Substitutions in a nanobody against an Actinoplanes DUF222 protein

The target was a DUF222 domain-containing protein from Actinoplanes.

Target sequence: MSDFTVSIERLLTQVHHWEERRWSQPAGPVTRAQAVFALAQQLADLGAEAEKTPAREVPFVHAMVLPDQLRVLAADIMAAGPPPELLTRATTAVTETRSAL

Starting nanobody, numbered sequentially rather than by an antibody scheme: QVQLVESGGGLVQPGGSLRLSCAASGFFSLIWRQLTMGWFRQAPGQGLEAVAAIGARGGTTYYADSVKGRFTISRDNSKNTLYLQMNSLRAEDTAVYYCAAVLFNDSVDLSAFEYWGQGTLVTVSS

Predicted starting complex, target first:
Amino acid sequence: MSDFTVSIERLLTQVHHWEERRWSQPAGPVTRAQAVFALAQQLADLGAEAEKTPAREVPFVHAMVLPDQLRVLAADIMAAGPPPELLTRATTAVTETRSAL
Amino acid sequence: QVQLVESGGGLVQPGGSLRLSCAASGFFSLIWRQLTMGWFRQAPGQGLEAVAAIGARGGTTYYADSVKGRFTISRDNSKNTLYLQMNSLRAEDTAVYYCAAVLFNDSVDLSAFEYWGQGTLVTVSS
Repeated sequence: MSDFTVSIERLLTQVHHWEERRWSQPAGPVTRAQAVFALAQQLADLGAEAEKTPAREVPFVHAMVLPDQLRVLAADIMAAGPPPELLTRATTAVTETRSAL
Repeated sequence: QVQLVESGGGLVQPGGSLRLSCAASGFFSLIWRQLTMGWFRQAPGQGLEAVAAIGARGGTTYYADSVKGRFTISRDNSKNTLYLQMNSLRAEDTAVYYCAAVLFNDSVDLSAFEYWGQGTLVTVSS
């Protein structure tokens, strides 16, 4: 199991049952939802980089769908056959986000 | 704690140039990339007006009609710094210039911006 896969599963375990009130709590200067949504956009950008396609904006729906979005985005990265350096960057983004929650 | 700190203001002759900088701190790098950032100005006795803005991750730029072709907004994501290159300066450009930022919002309306610097004075005079 890659370090990236381990890191994303730890994040999902932490947040997948959060109700809206927990998502609204602070993560430094932003809400936890804002912090995790920034991660979702970074994972989308990394996935596009691995696929060699243009980056696209991740839609914000509401905080409760963020775990599902993260799971899809992580799967997309892995499906693209990413180089190890890209996986290191993805893992760093996840661990930085978890440290802020 | 978030801080936006402007620099580069001063006295300049009409027709001259200045480059304003805005250093951002208190955001981790992932949040910085998601900010829409802008420059606003306030001349004596006037309200705040939007001058220029630049979207997240180098996205869409906006310029007020009064500065198009003379001012250029840019950002350096590796340094968490926003810039405004001001060329062909005129007396009516005299104002306090404010750096501002907002997360997950593309609006250039004053009310949308959440984080503000303290301002830097630009005076264009002979």

All structures were computed rather than measured, so every effect on binding described here is a prediction.

The first mutant carried F104V in the binder's CDR3, and its modelled interaction was weaker than that of the starting design. Valine replaced a broad aromatic ring with a small branched side chain. Neither design could be placed reliably on the target, so no particular contact could be blamed. The starting design remained the parent, the best design so far and the basis for the next mutant.

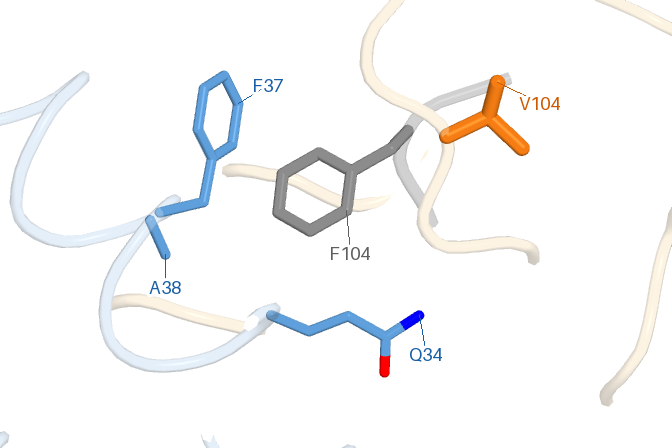
F104V is shown with target Q34, F37 and A38, with the old side chain in gray, the new one in orange and target residues in blue. Each close-up shows one of several predicted models, with close polar atoms joined by dashes; the discussion ignores those that don't recur across predictions.

Q34H, in the binder's CDR1, also weakened the modelled interaction. Histidine put an imidazole ring where a flexible amide had been, but the binding geometry stayed uncertain and offered no explanation.

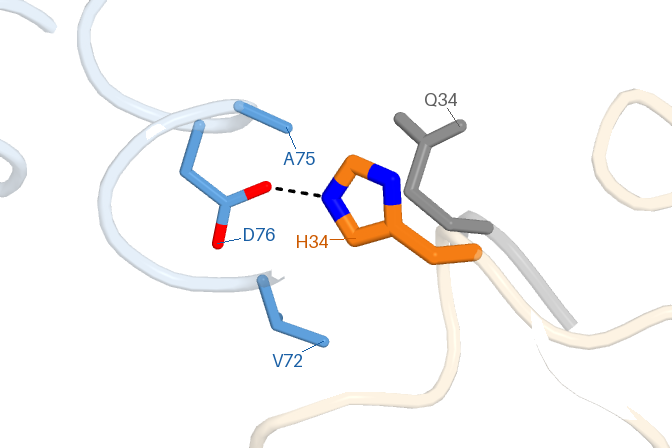
Q34H is shown near target V72, A75 and D76, with the parent superimposed on the mutant's pose.

With S29E + F104V, the modelled interaction again got weaker. This mutant added a negative charge to CDR1 while removing the CDR3 ring. F104V had been unfavorable alone, so the result said little about the glutamate, and there were no dependable contacts to consult.

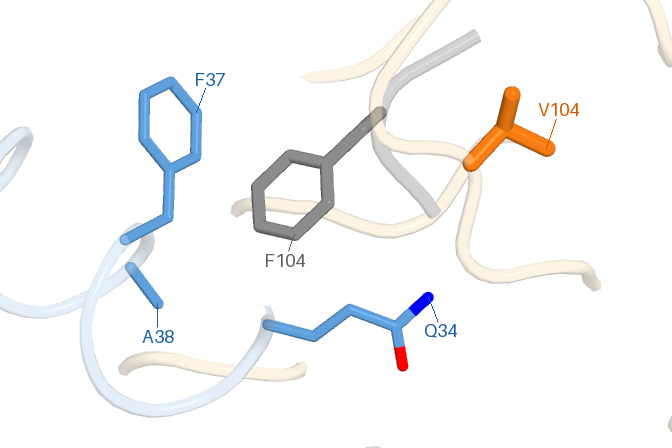
The F104V substitution of this pair is shown with target Q34, F37 and A38.

Y115Q, at the end of CDR3, gave a weaker modelled interaction than the parent. Glutamine can still form hydrogen bonds but lacks the rigid ring and reach of tyrosine. Without a trustworthy pose, it was unclear whether that difference was the cause.

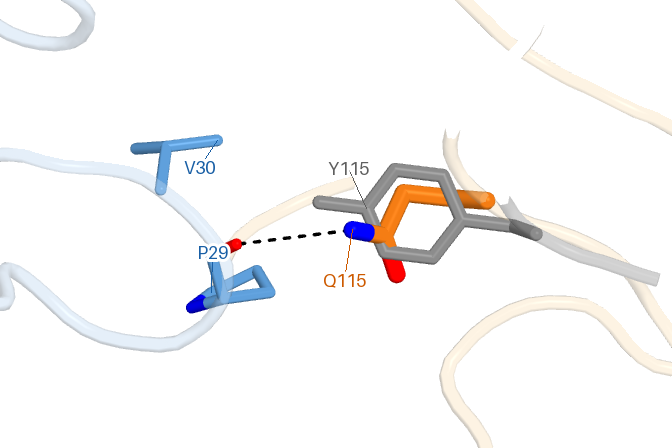
Y115Q is shown beside target P29 and V30.

The CDR2 substitution R57L made the modelled interaction weaker. It exchanged a long, positively charged side chain for a shorter hydrophobic one. The charge may have been useful, although the binder's placement was still too uncertain to identify a partner.

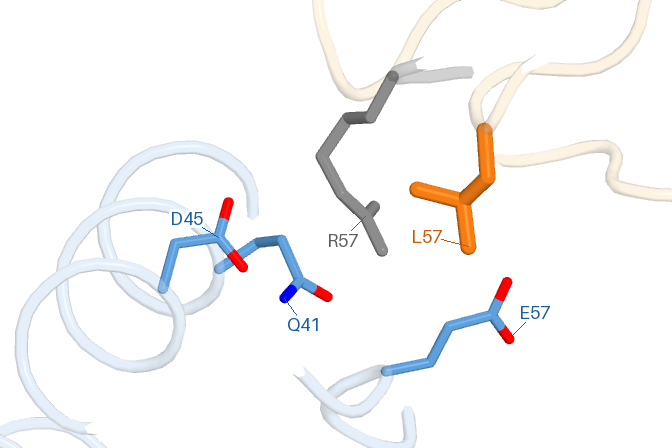
R57L is shown with target Q41, D45 and E57.

T60I, also in CDR2, left the modelled interaction about the same. Isoleucine kept the branching of threonine while dropping its hydroxyl group. The pose remained unresolved, and the starting design stayed on as parent.

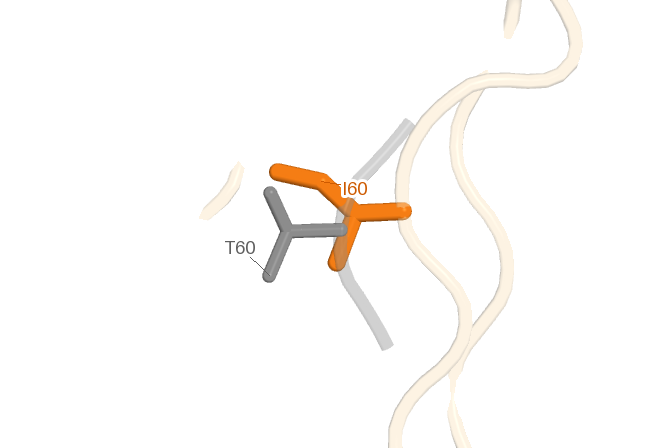
T60I is shown with no target residue near enough to be drawn.

Q34S in CDR1 strengthened the modelled interaction, and this mutant became the parent. The binder now had a credible pose, in which its S34 only grazed A38 on a target helix. So slight a contact was unlikely to account for the gain. More plausibly, serine left room for the helix to approach where the larger glutamine and histidine had not.

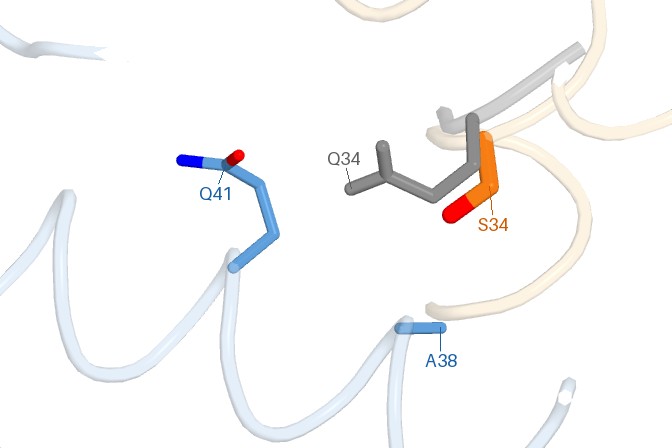
Q34S is shown with target A38 and Q41.

F104R in CDR3 made the modelled interaction far weaker. In the parent, the binder's F104 lay against target Q34, F37 and A38, whereas the mutant had no reliable placement. An aromatic ring suits a patch built partly from another ring and a methyl group, and burying a charged arginine there would probably be costly. Together with F104V, this suggested that the site needed both bulk and nonpolar character.

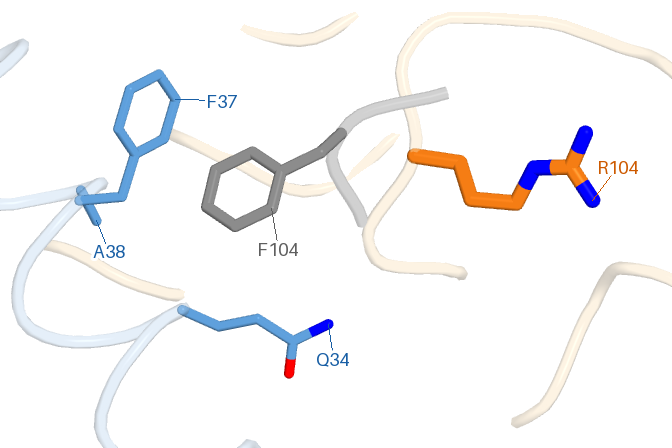
F104R is shown with target Q34, F37 and A38.

With L30V in CDR1, the modelled interaction got stronger, and the substitution was carried forward. The binder's leucine had rested on target A38, L39, Q42 and A93. Valine kept these contacts except for Q42, and binder F28 gained contact with target A35. The shorter side chain may have let the loop settle more comfortably while still covering this largely hydrophobic patch between helices.

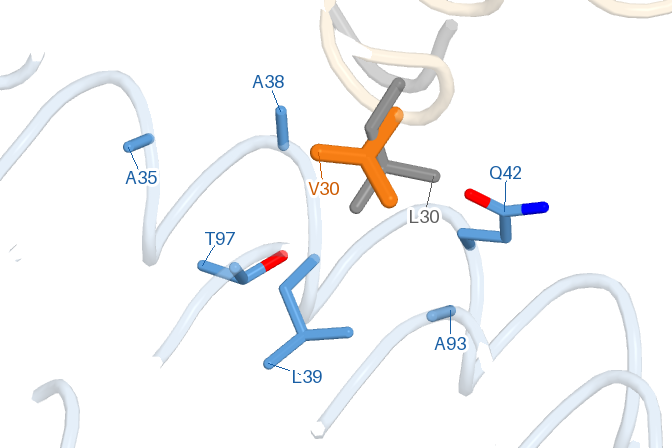
L30V is shown among target A35, A38, L39, Q42, A93 and T97.

F28N + D106Q produced a stronger modelled interaction and became the next parent. In CDR1, F28 had packed against target A35, E96 and A100, while the smaller N28 only brushed E96 and A100. In CDR3, D106 had sat close to target E57, another negative charge, and the neutral Q106 made no lasting contact. Relief of that repulsion or removal of an awkwardly large ring could have helped, but the pair did not separate these possibilities.

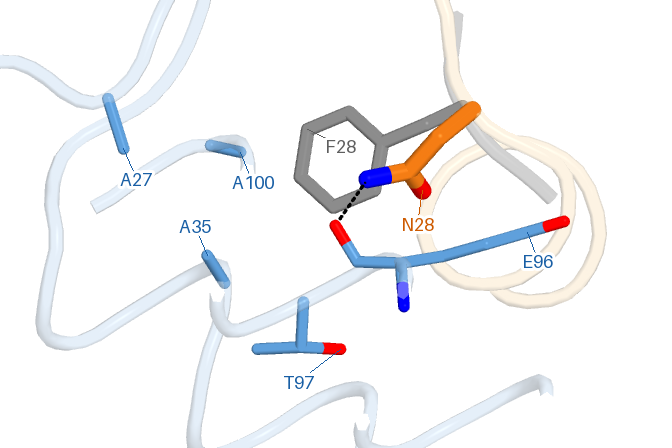
F28N is shown with target A27, A35, E96, T97 and A100.

After I31M in CDR1, the modelled interaction was far weaker. The binder's I31 had touched target V30 and A35, but methionine retained only V30, and binder L103 in CDR3 lost its packing against target Q34. Both side chains are hydrophobic, so shape was the likely issue. Compact, branched isoleucine may have supported the neighboring contacts in a way that flexible methionine could not.

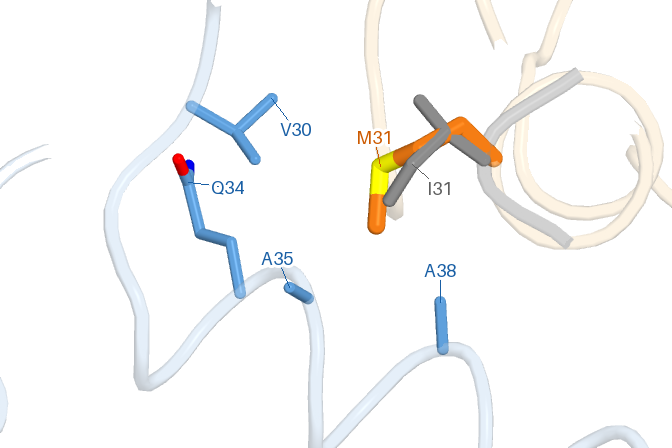
I31M is shown with target V30, Q34, A35 and A38.

I31M + R57Y likewise weakened the modelled interaction greatly. In the parent, binder R57 lay against target Q41 and formed salt bridges with target D45 and E57, while binder I31 covered target V30 and A35. The mutant could not be positioned with confidence. Tyrosine lacks the positive charge that suits those acidic residues, but I31M had been very damaging alone, so the share due to R57Y was unknown.

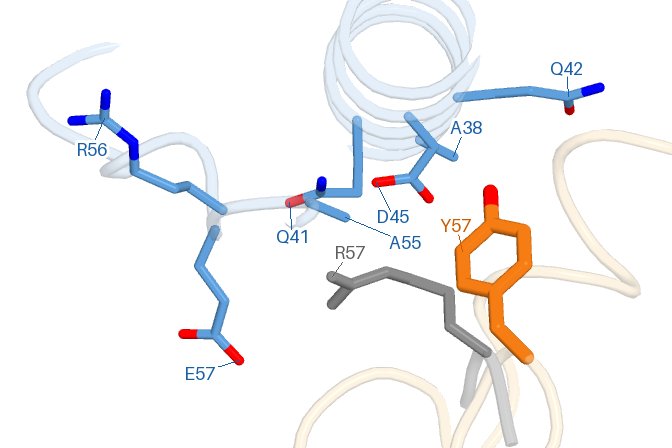
R57Y is shown with the mutant overlaid on the parent's pose, near target residues including Q41, D45 and E57.

N28I in CDR1 made the modelled interaction stronger, and this mutant took over as parent. Where asparagine had only skimmed target E96 and A100, isoleucine packed against E96, T97 and A100. Binder V30 also picked up target Q42, although binder I31 lost target A35. A medium-sized hydrophobic side chain probably suited the methyl groups of T97 and A100 and the carbon stem of E96. Even charged and polar residues can offer nonpolar surface.

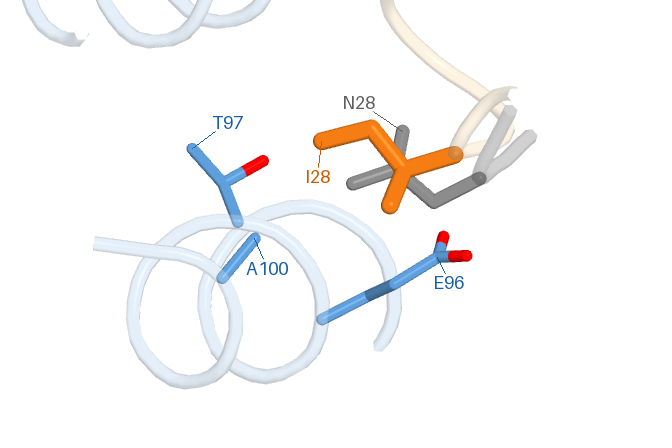
N28I is shown with target E96, T97 and A100.

The modelled interaction was essentially unchanged by R33N in CDR1. Arginine had made only glancing contact with target Q42, and asparagine formed a hydrogen bond to it. An exposed hydrogen bond often adds little because it replaces bonds to water, which may have been the case here. The parent kept R33.

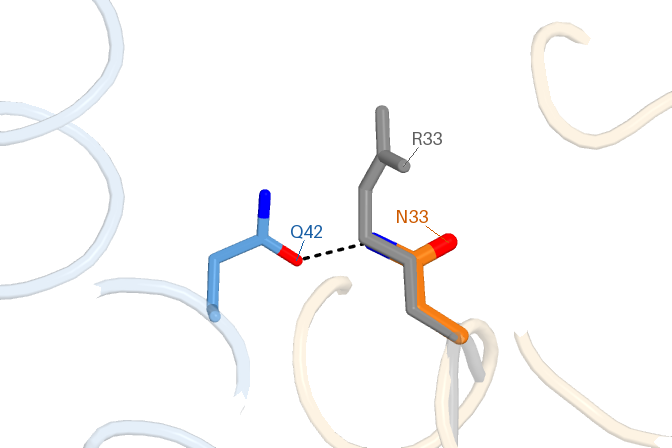
R33N is shown beside target Q42.

S29Y + Y115L led to a weaker modelled interaction. Binder S29 had hydrogen-bonded to target E96 through both its backbone and its side chain, and tyrosine preserved only the backbone bond. Binder Y115 had bonded to the backbone of target P29, whereas leucine, with no hydroxyl, found no stable contact.

Elsewhere, binder I31 regained target A35, and binder R33 gained packing with target Q42 and a salt bridge to D45. In CDR3, however, L103 lost target Q34 and F104 lost target A38. The missing hydrogen bonds and CDR3 packing apparently outweighed the gains, though neither substitution could be singled out.

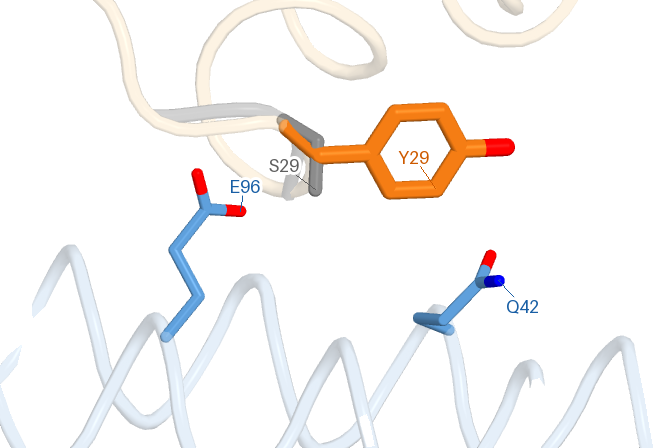
S29Y is shown with target Q42 and E96.

With I28N + R33L, the modelled interaction became weaker. Binder position 28 went back from packing against target E96, T97 and A100 to light contact with E96 and A100. Binder V30 lost target Q42, and binder I31 recovered target A35. L33 merely grazed target Q42, as arginine had. Since N28I alone had been favorable, its reversal was the likeliest cause.

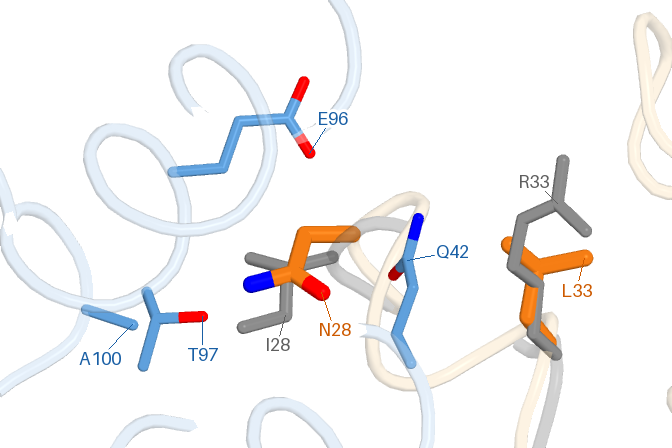
I28N + R33L is shown with target Q42, E96, T97 and A100.

Q106D, which restored the original CDR3 aspartate, made no appreciable difference to the modelled interaction. Neither residue held a persistent contact with the target, and the earlier closeness to target E57 did not reappear. The charge therefore seemed unimportant in this parent, which cast doubt on repulsion as the explanation for the F28N + D106Q result. Q106 was retained.

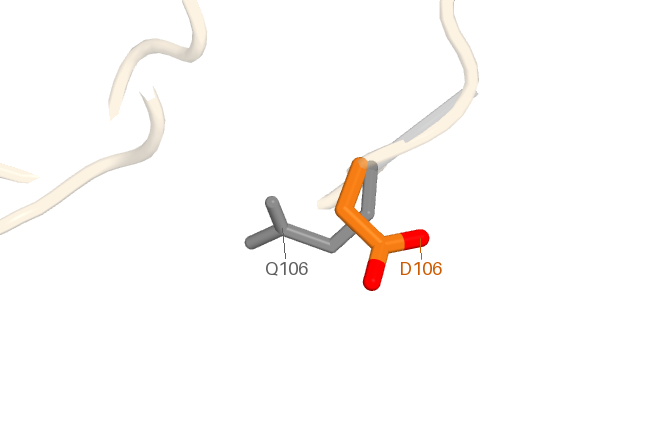
Q106D is shown with no target residue within drawing distance.

F27E in CDR1 left the modelled interaction much weaker. The binder's F27 had rested on P29 in a target loop, and the mutant no longer had a well-defined pose. Aromatic rings pack well against proline rings, and a charged glutamate that favors water was probably a poor replacement. It may also have disturbed the shape of CDR1.

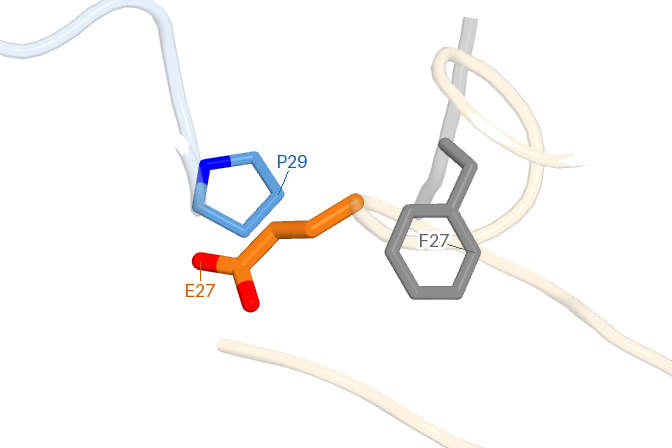
F27E is shown near target P29, with the mutant overlaid on the parent's pose.

S34G + Y115L weakened the modelled interaction sharply, and the parent was kept. Glycine gave up the light contact between binder S34 and target A38, and leucine again lost the hydrogen bond to the backbone of target P29. Binder L103 came away from target V30 and Q34, and binder F104 from target F37. New contacts of binder I31 with target A35 and binder R33 with target Q42 did not compensate. Glycine may have loosened CDR1 while leucine released an anchor for CDR3, but neither substitution was tested alone.

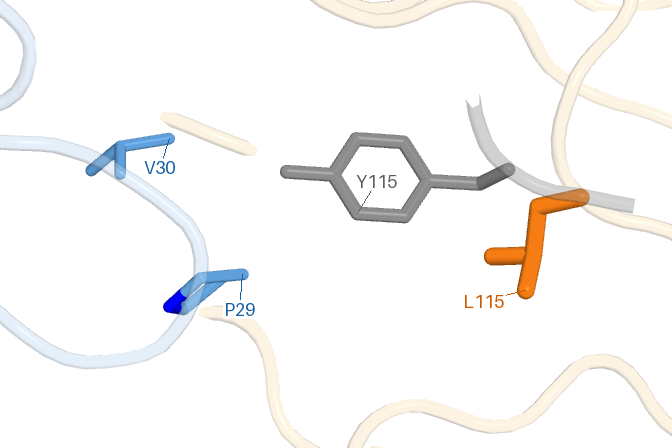
Y115L is shown with target P29 and V30.

The best design overall was the parent established by N28I, which differed from the start by F28I + L30V + Q34S + D106Q. Its modelled interaction was far stronger than that of the starting nanobody, and its interface was predicted with confidence.

Final sequence: QVQLVESGGGLVQPGGSLRLSCAASGFISVIWRSLTMGWFRQAPGQGLEAVAAIGARGGTTYYADSVKGRFTISRDNSKNTLYLQMNSLRAEDTAVYYCAAVLFNQSVDLSAFEYWGQGTLVTVSS

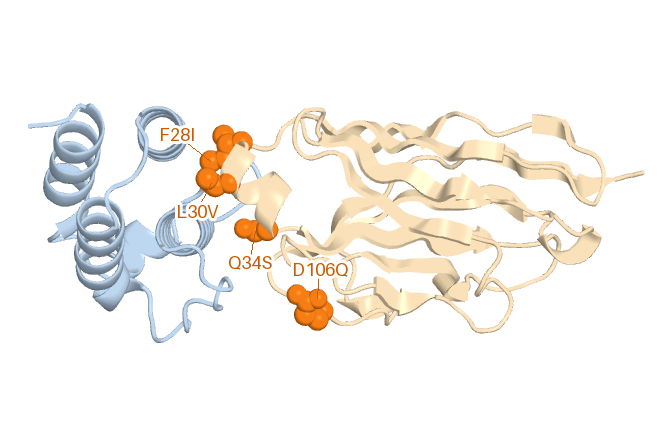
The whole final complex is shown with the target in pale blue, the binder in pale orange and the side chains that differ from the start as orange spheres.

Taken together, the predictions favored a binder whose CDR1 laid compact, branched hydrophobic side chains on the target: I28 against target E96, T97 and A100, V30 against target A38, L39 and Q42, and I31 against target V30. In CDR3, they favored the aromatic F104 against target Q34, F37 and A38, next to an L103 that covered target V30 and Q34 but was never varied. Target P29 was best served by the binder's aromatic F27, with framework V2 alongside and Y115 hydrogen-bonding to the proline's backbone. The preferred polar residues on the binder were S29 for hydrogen bonds to target E96, a positive R57 for a salt bridge to target D45, and a small serine at position 34.

The predictions argued against charge at binder positions 27 and 104, valine at 104, methionine at 31, glutamine or histidine at 34, and the loss of R57 or Y115. Tyrosine at 29 and glycine at 34 were suspect, though each was seen only together with Y115L. Binder positions 33, 60 and 106 tolerated the single substitutions tried and appeared to contribute little to predicted binding.